# Reading an antibody interface with ribosomal protein S13

The starting design is an antibody Fv set against a helical surface of eukaryotic 40S ribosomal protein S13. Every structure and every effect on binding here comes from computation rather than experiment.

Target: MFSKISNVCKGMAPEIPEDLYHLVKKAVSIRKHLERCRKDRDSKYRLILVESRIHRLARYYKTSKALPPSWRYESSTASTLIG

Starting design: VH: EVQLQQSGPELVQPGASVKISCKTSGYTEIPNVIHWVKQSHGKSLEWIGGIVISYGIPSYKQSFKDKATLTVDKSSSTAYMELNSLTSEDSAVYYCATLFYLYWGQGTLVTVSA VL: DILLTQSPAILSVSPGERVSFSCRASQSVSFDLHWFQQRINGSPRLLIEYTSHLVSGIPSRFSGSGSGTDFTLTINSVESEDIADYYCQQDASSPTTFGSGTKLEIK

Here is the predicted structure of the unmutated complex.
Amino acid sequence: MFSKISNVCKGMAPEIPEDLYHLVKKAVSIRKHLERCRKDRDSKYRLILVESRIHRLARYYKTSKALPPSWRYESSTASTLIG
Amino acid sequence: EVQLQQSGPELVQPGASVKISCKTSGYTEIPNVIHWVKQSHGKSLEWIGGIVISYGIPSYKQSFKDKATLTVDKSSSTAYMELNSLTSEDSAVYYCATLFYLYWGQGTLVTVSA
Amino acid sequence: DILLTQSPAILSVSPGERVSFSCRASQSVSFDLHWFQQRINGSPRLLIEYTSHLVSGIPSRFSGSGSGTDFTLTINSVESEDIADYYCQQDASSPTTFGSGTKLEIK
Repeated sequence: MFSKISNVCKGMAPEIPEDLYHLVKKAVSIRKHLERCRKDRDSKYRLILVESRIHRLARYYKTSKALPPSWRYESSTASTLIG
Repeated sequence: EVQLQQSGPELVQPGASVKISCKTSGYTEIPNVIHWVKQSHGKSLEWIGGIVISYGIPSYKQSFKDKATLTVDKSSSTAYMELNSLTSEDSAVYYCATLFYLYWGQGTLVTVSA
Repeated sequence: DILLTQSPAILSVSPGERVSFSCRASQSVSFDLHWFQQRINGSPRLLIEYTSHLVSGIPSRFSGSGSGTDFTLTINSVESEDIADYYCQQDASSPTTFGSGTKLEIK
């Protein structure tokens, strides 16, 4: 006899839009790589691009009210956003 | 409003080099990347590389690493792409683009004479 | 490199018809798929970013959908000014790549 997980459990999915979540996850991954490979200039370039896209997309969602005005991406705490 | 003005068309001999400029104007307050894109006649777009204007950090598609050199002059807000050792395969229109490809230059036609 | 395959290569439709452009990626690009229009002798023009986000100033007859590997650009009522080549672009993985293109013709 099995009980199904309710929609409430599925409602514990990321609090941010899915495309933004994936960008944050990518940024965290690149920063983790750069901790090990500090002279990887291609990854440093990519990180700049990804973080800039995060800010642009967050601004879009704040305007459309899909994201709270207080939401912020900060590189030092970003890993807590993707838990 | 952001605008990108590219240098004019180039007709060059095989083996020569060419340097294309892309001057940005308008207000862009966030670190900005200038992308360079090749389009051969009747063909799709191919990314060559990009450069972060504020830091001068370039990144290249592997196939263009020995062909293209990207630089930037921050004081004039101008990005440059130099193509070396030109062959007929390099004949194309070259574009610069910025703000995640929202703004494009008018294109620079490079023709390498046979 | 992620290959983007667009089909068909040519679409020929009458004014007012609905048309759809297909873009298929060789591996998942999540939502990082963008659409461009290029008129003859013109520069590329960004229409849709992030699969479905209509760029400011682009007519609402344009829309985008999909995720992962299969993406669609739709024009719900084609106008003569829409005669152009259409390209998809992925920016999920370096290097960014563009699709093979679909040419839209009006009969």

Numbering is sequential along each chain. H: and L: mark the antibody's heavy and light chains; unprefixed residues belong to the target.

CDR-H1 and CDR-H2 cover Tyr45, Ile48 and Leu49, while H:Phe100 lies against Ser52, Arg53 and Arg56. The light chain reaches from Glu18 to Tyr61, with L:Asp91 and L:Glu49 forming salt bridges to Arg53 and Arg56 respectively. Each round mutates the reference, the best design so far.

## CDR-H2 and the light-chain rim

Problem 1. H:Gly56 has no stable contact, and L:Ser30 grazes His22. What is your verdict on H:Gly56Asp with L:Ser30Phe?

Solution. Favourable: predicted binding rises, and this becomes the reference. L:Phe30 rests against His22, H:Asp56 brushes Arg41, and H:Glu29 gains a salt bridge to Arg59. Added packing or complementary charge could be responsible.

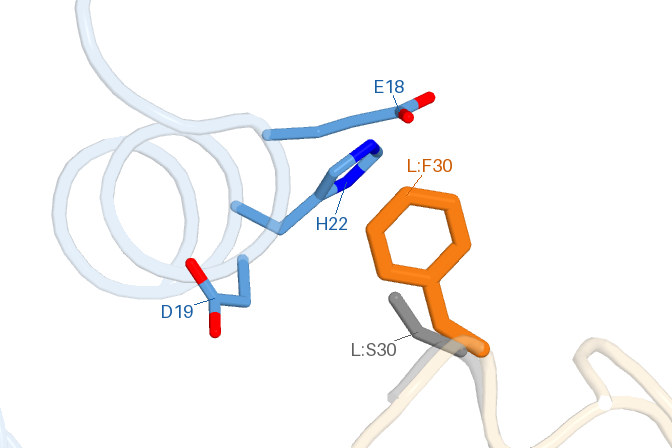
L:Ser30Phe beside Glu18, Asp19 and His22, with the old side chain gray, the new one orange and target residues blue. In every panel, a dashed line is a polar contact in that particular model; the description keeps to bonds found in a majority of the models.

Problem 2. H:Ile51 skims Tyr45, and H:Tyr55 leans on Ile48. Do H:Ile51Tyr and H:Tyr55Met compromise binding?

Solution. No, the pair is predicted to match the reference, which stays. Both contacts persist, though the H:Glu29 salt bridge goes. Methionine apparently supplies enough nonpolar surface for Ile48.

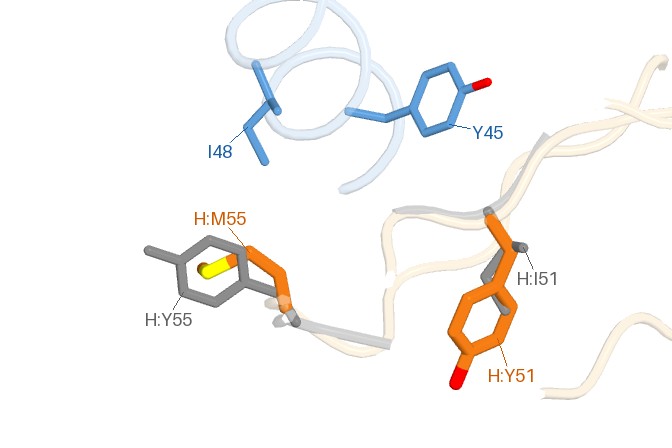
H:Tyr55Met and H:Ile51Tyr with Tyr45 and Ile48.

Problem 3. H:Ser59 hydrogen-bonds to Asp42 and touches Tyr45. L:Phe30 covers His22. L:His53 bonds to Asp19 and Tyr61 and lies against Tyr60. True or false: H:Ser59Tyr, L:Phe30Asn and L:His53Trp would impair recognition.

Solution. True: predicted recognition falls sharply, and the set is dropped. H:Tyr59 meets Asp42 and Tyr45 without the hydrogen bond, L:Trp53 trades its bonds for contact with Leu57 and Tyr60, and L:Asn30 only grazes His22. H:Phe100 also leaves Arg56, suggesting that the larger rings disturb the overall fit.

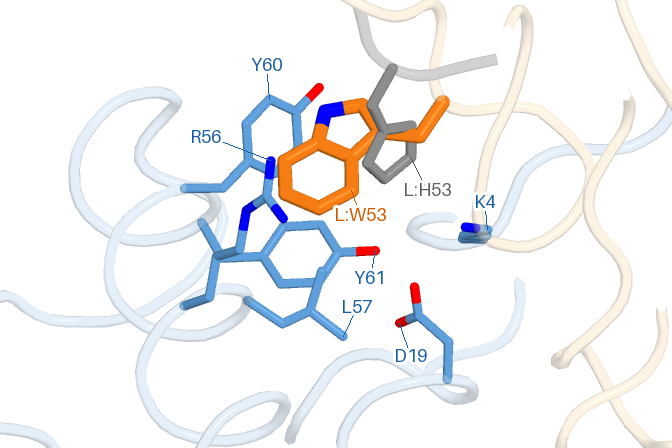
L:His53Trp among Asp19, Leu57, Tyr60 and Tyr61.

## CDR-H3 and the surrounding loops

Problem 4. H:Phe100 spans Ser52, Arg53 and Arg56. How would you judge H:Phe100Ala?

Solution. Unfavourable: modelled binding drops, so phenylalanine stays. Alanine just reaches Arg56, and H:Val33 loses Leu49, although H:Leu102 picks up Arg56 and H:Ile57 picks up Arg41. A methyl group probably cannot replace the broad face that a ring offers arginine side chains.

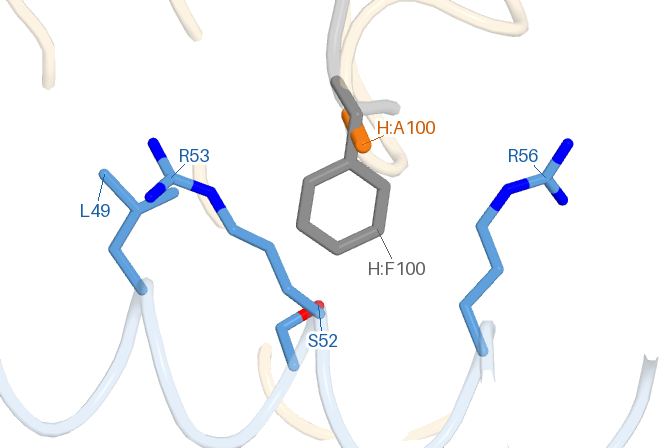
H:Phe100Ala with Leu49, Ser52, Arg53 and Arg56.

Problem 5. L:Phe30 contacts His22, L:Phe31 contacts Glu18 and Asp19, and L:Tyr50 touches Leu23 and bonds to Arg53. Do L:Phe30Asn, L:Phe31Lys and L:Tyr50His weaken binding?

Solution. No, computed binding holds level, and the reference stands. L:Asn30 loses contact and L:Lys31 merely brushes Asp19, but L:His50 keeps the Arg53 bond and reaches Leu57. The CDR-L1 rings look dispensable in this combination.

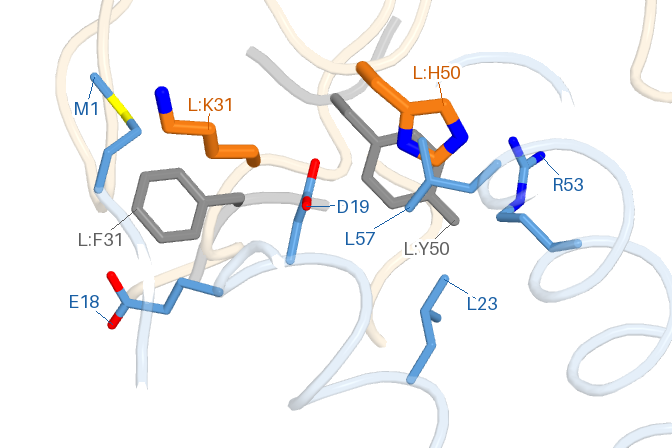
L:Tyr50His and L:Phe31Lys near Glu18, Asp19, Leu23, Arg53 and Leu57.

Problem 6. L:Ser93, in CDR-L3, lightly touches Arg46. L:Ser93Asn would impair recognition: true?

Solution. Not true: predicted recognition is steady, and serine is retained. Asparagine touches Arg46 just as lightly, so this marginal site seems indifferent between the two polar residues.

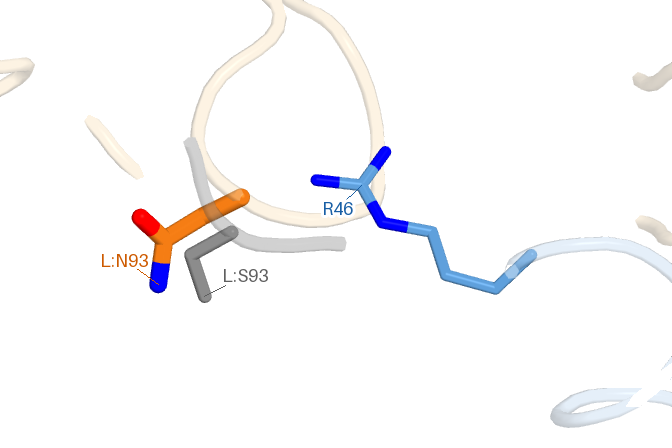
L:Ser93Asn beside Arg46.

Problem 7. H:Ser54 and L:Ser52 have no lasting contacts, while L:Phe30 meets His22. What verdict fits H:Ser54Thr, L:Phe30Ser and L:Ser52Asp?

Solution. Neutral: predicted binding is flat, and nothing is carried forward. H:Thr54 stays clear, L:Ser30 skims His22, and L:Asp52 forms a salt bridge with Lys4. That bridge may offset the lost ring, or both may matter little.

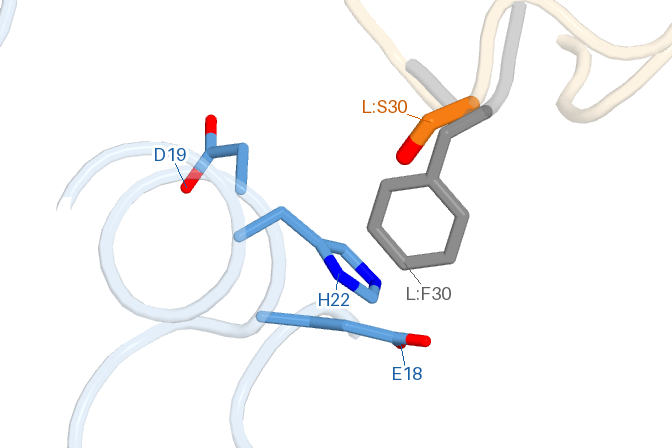
L:Phe30Ser with Glu18, Asp19 and His22.

Problem 8. H:Val52 sits against Tyr45 and Ile48, H:Phe100 covers Ser52, Arg53 and Arg56, and framework L:Glu49 pairs with Arg56. Do H:Val52Phe, H:Phe100Leu and L:Glu49Trp compromise binding?

Solution. Yes, severely in the model, and they are discarded. H:Phe52 loses Tyr45, H:Leu100 loses Ser52, and L:Trp49 exchanges the salt bridge for packing with Arg56, Leu57 and Tyr60. New polar contacts elsewhere do not compensate. Lost charge pairing and altered shape are both plausible causes.

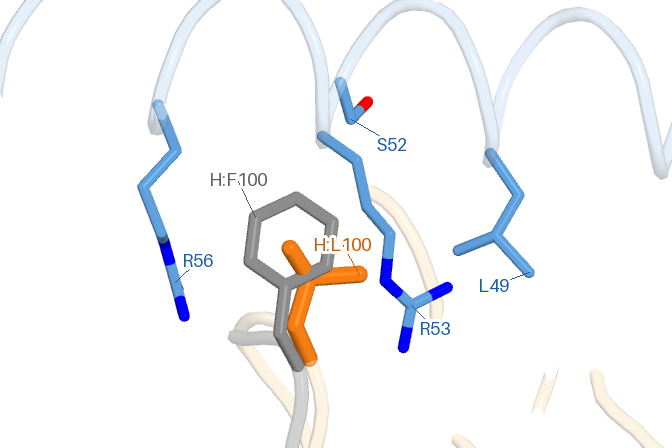
H:Phe100Leu with Leu49, Ser52, Arg53 and Arg56.

## CDR-H2 and its light-chain partners

Problem 9. H:Val52 contacts Tyr45 and Ile48, and L:Phe30 contacts His22. True or false: H:Val52Ala with L:Phe30Ile would harm recognition.

Solution. False: expected recognition holds, leaving the reference in place. Both replacements keep their partners, and H:Asn32 gains a hydrogen bond to Ser52. A small nonpolar side chain seems sufficient at H:52.

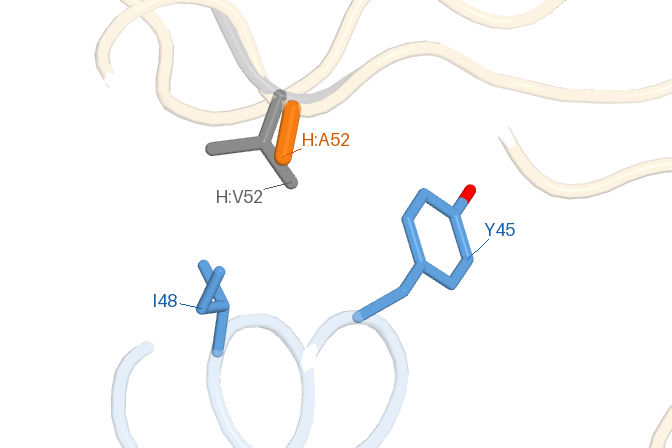
H:Val52Ala against Tyr45 and Ile48.

Problem 10. H:Asp56 brushes Arg41, H:Ser59 bonds to Asp42, and L:Ser93 grazes Arg46. How do you rate H:Asp56Ala, H:Ser59Asp and L:Ser93Pro?

Solution. Unfavourable: predicted binding plunges, and the set is rejected. H:Ala56 and L:Pro93 lose contact, while H:Asp59 puts a negative charge beside Asp42. Repulsion is a likely contributor, but proline may also reshape CDR-L3, where L:Asp91 loses its backbone bond to Arg46.

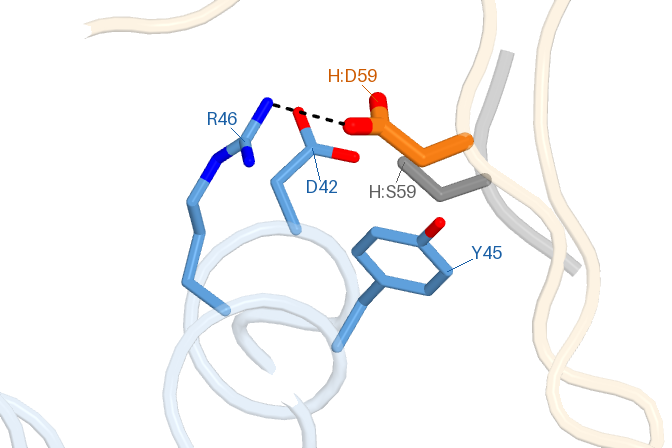
H:Ser59Asp near Asp42, Tyr45 and Arg46.

Problem 11. H:Ser59 bonds to Asp42, L:Phe30 covers His22, and L:His53 engages Asp19, Tyr60 and Tyr61. Do H:Ser59Asn, L:Phe30Arg and L:His53Val cost binding?

Solution. Yes, the predicted loss is large, so the reference stays. H:Asn59 preserves the Asp42 bond and L:Arg30 bonds to His22, but L:Val53 retains only Tyr60, and H:His35 leaves Leu49. Every replacement of H:Ser59 is larger and accompanies a steep fall, hinting at limited room, though none is tested alone.

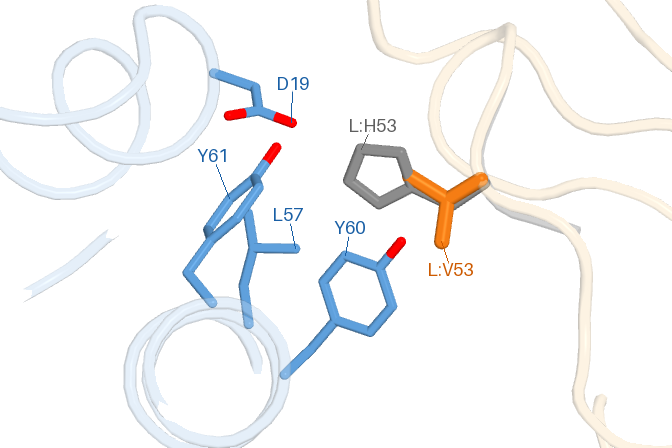
L:His53Val with Asp19, Leu57, Tyr60 and Tyr61.

Problem 12. L:Phe30 rests on His22. L:Phe30Tyr would impair recognition: is that true?

Solution. No, modelled recognition is unchanged, and phenylalanine remains. Tyrosine makes the same contact, and its hydroxyl appears to add nothing.

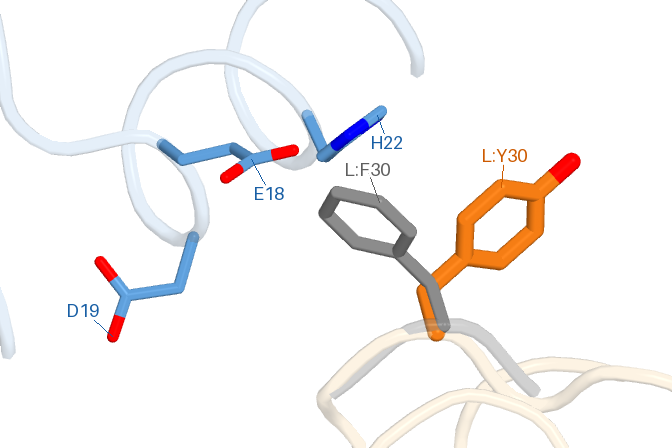
L:Phe30Tyr beside Glu18, Asp19 and His22.

Problem 13. H:Val52 touches Tyr45 and Ile48, L:Phe30 touches His22, and L:Asp91 forms salt bridges with Arg46 and Arg53. What is your verdict on H:Val52Gly, L:Phe30Leu and L:Asp91Asn?

Solution. Unfavourable: computed binding falls steeply, and the variant is set aside. Its placement on the target is too uncertain for contacts to explain the result. Glycine removes a nonpolar side chain and may loosen CDR-H2, while asparagine removes a charge; either could contribute.

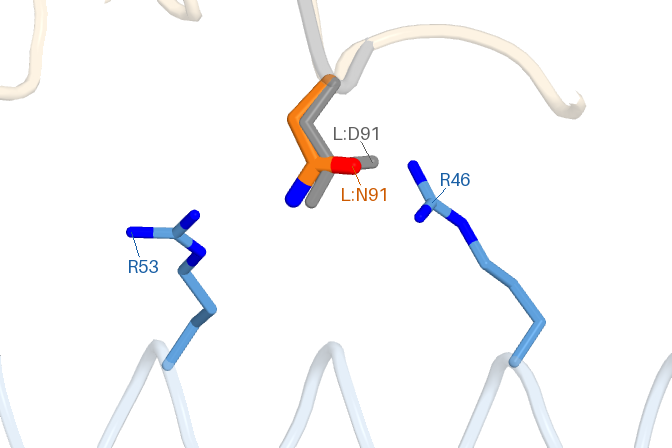
L:Asp91Asn near Arg46 and Arg53, with the variant overlaid on the earlier design's pose.

Problem 14. H:Ile57 lies against Lys44 and Tyr45. Does H:Ile57Leu compromise binding?

Solution. No, it is a predicted improvement and becomes the reference. Leucine keeps both partners and adds Arg41, while H:Tyr55 reaches Lys44 and H:Lys65 forms a salt bridge with Asp42. Moving the branch farther from the backbone probably seats the loop more closely along this helix.

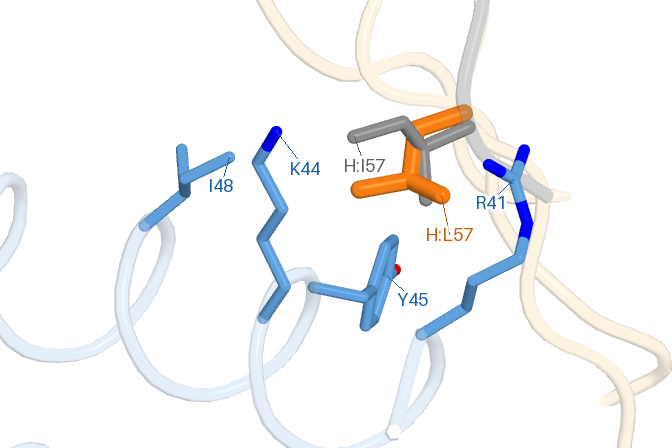
H:Ile57Leu among Arg41, Lys44, Tyr45 and Ile48.

## The light-chain face and CDR-H1

Problem 15. L:Phe30 still contacts His22. True or false: L:Phe30His would weaken recognition.

Solution. False: predicted recognition stays level, and the reference is kept. Histidine maintains the contact, and L:Tyr50 gains Leu57. This rim position evidently accepts a more polar ring.

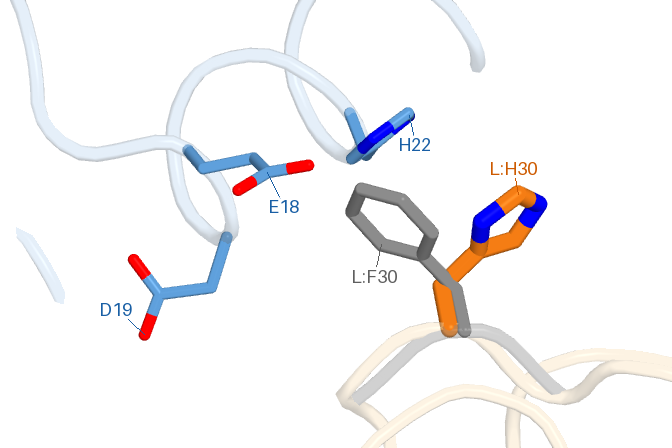
L:Phe30His with Glu18, Asp19 and His22.

Problem 16. H:Pro31 and H:Tyr101 make no persistent contact, while L:His53 touches Tyr60 and bonds to Tyr61. How would you judge H:Pro31Leu, H:Tyr101Phe and L:His53Ile?

Solution. Favourable: predicted binding rises, giving a new reference. L:Ile53 keeps only Tyr60, and both heavy-chain replacements remain off the target. L:Glu49 gains a salt bridge to Arg53, and L:Tyr50 meets Leu57. The benefit may come indirectly through loop shape, and no single mutation can be credited. Losing the histidine's bonds is therefore unlikely to explain rounds 3 and 11 by itself.

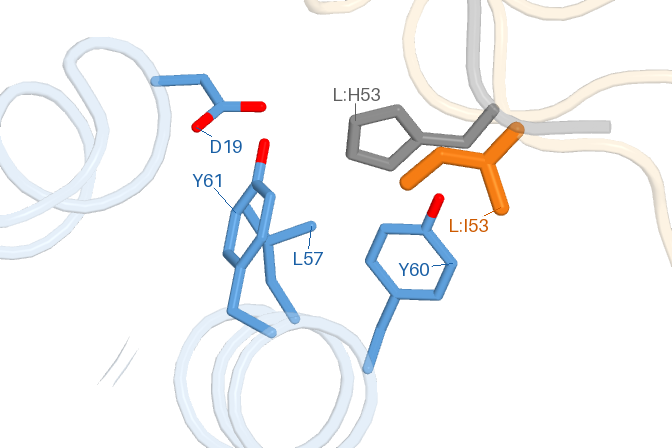
L:His53Ile near Asp19, Leu57, Tyr60 and Tyr61.

Problem 17. L:Phe30 touches Glu18 and His22; L:Tyr50 spans Asp19, Leu23, Arg53 and Leu57; L:Asp91 pairs with Arg46. Do L:Phe30Leu, L:Tyr50Thr and L:Asp91Asn compromise binding?

Solution. No, they are predicted to match the reference, which is retained. L:Leu30 keeps His22, L:Thr50 keeps Asp19 and Leu57, and L:Asn91 only skims Lys26. The contacts do not explain why these losses are tolerated. Both L:Leu30 and L:Asn91 appear in round 13, shifting suspicion there toward H:Val52Gly, although the background differs.

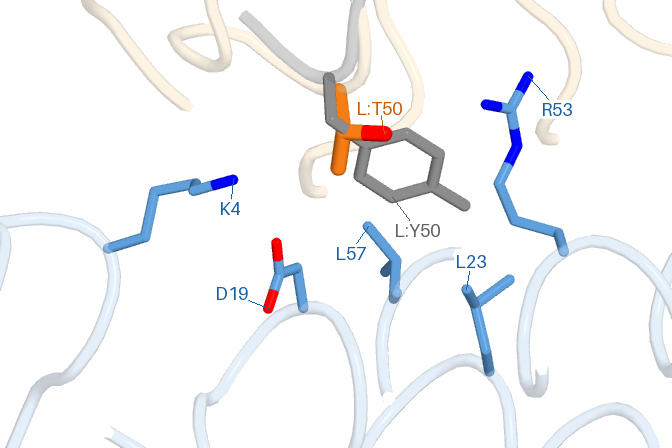
L:Tyr50Thr with Asp19, Leu23, Arg53 and Leu57.

## The whole interface

The best design comes from round 16 and carries H:Pro31Leu, H:Gly56Asp, H:Ile57Leu, H:Tyr101Phe, L:Ser30Phe and L:His53Ile. Its predicted binding is far better than the start's, with a confidently modelled interface.

Final design: VH: EVQLQQSGPELVQPGASVKISCKTSGYTEILNVIHWVKQSHGKSLEWIGGIVISYDLPSYKQSFKDKATLTVDKSSSTAYMELNSLTSEDSAVYYCATLFFLYWGQGTLVTVSA VL: DILLTQSPAILSVSPGERVSFSCRASQSVFFDLHWFQQRINGSPRLLIEYTSILVSGIPSRFSGSGSGTDFTLTINSVESEDIADYYCQQDASSPTTFGSGTKLEIK

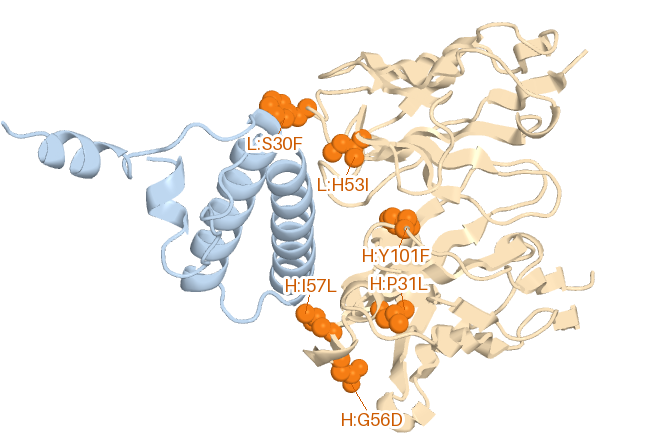
The final complex, with the target pale blue, the binder pale orange and side chains differing from the start as orange spheres.

The predictions favour nonpolar cover along the helix from Arg41 to Leu49: leucine at H:57, valine or alanine at H:52, and tyrosine or methionine at H:55. They also favour a broad ring at H:100 against Ser52, Arg53 and Arg56. These two preferences rest most firmly on the single mutations at H:57 and H:100.

Around that core, the best model has a small hydrogen-bonding serine at H:59 facing Asp42, acidic L:Glu49 facing Arg53 and Arg56, and isoleucine at L:53 against Tyr60. L:30 tolerates varied side chains, and L:Tyr50 and L:Asp91 can be replaced together despite their contacts.

The clearest thing to avoid is shrinking H:Phe100 to alanine. Combined mutations also caution against enlarging H:Ser59 or making it acidic, putting glycine or phenylalanine at H:52, and replacing L:Glu49 with a bulky uncharged ring.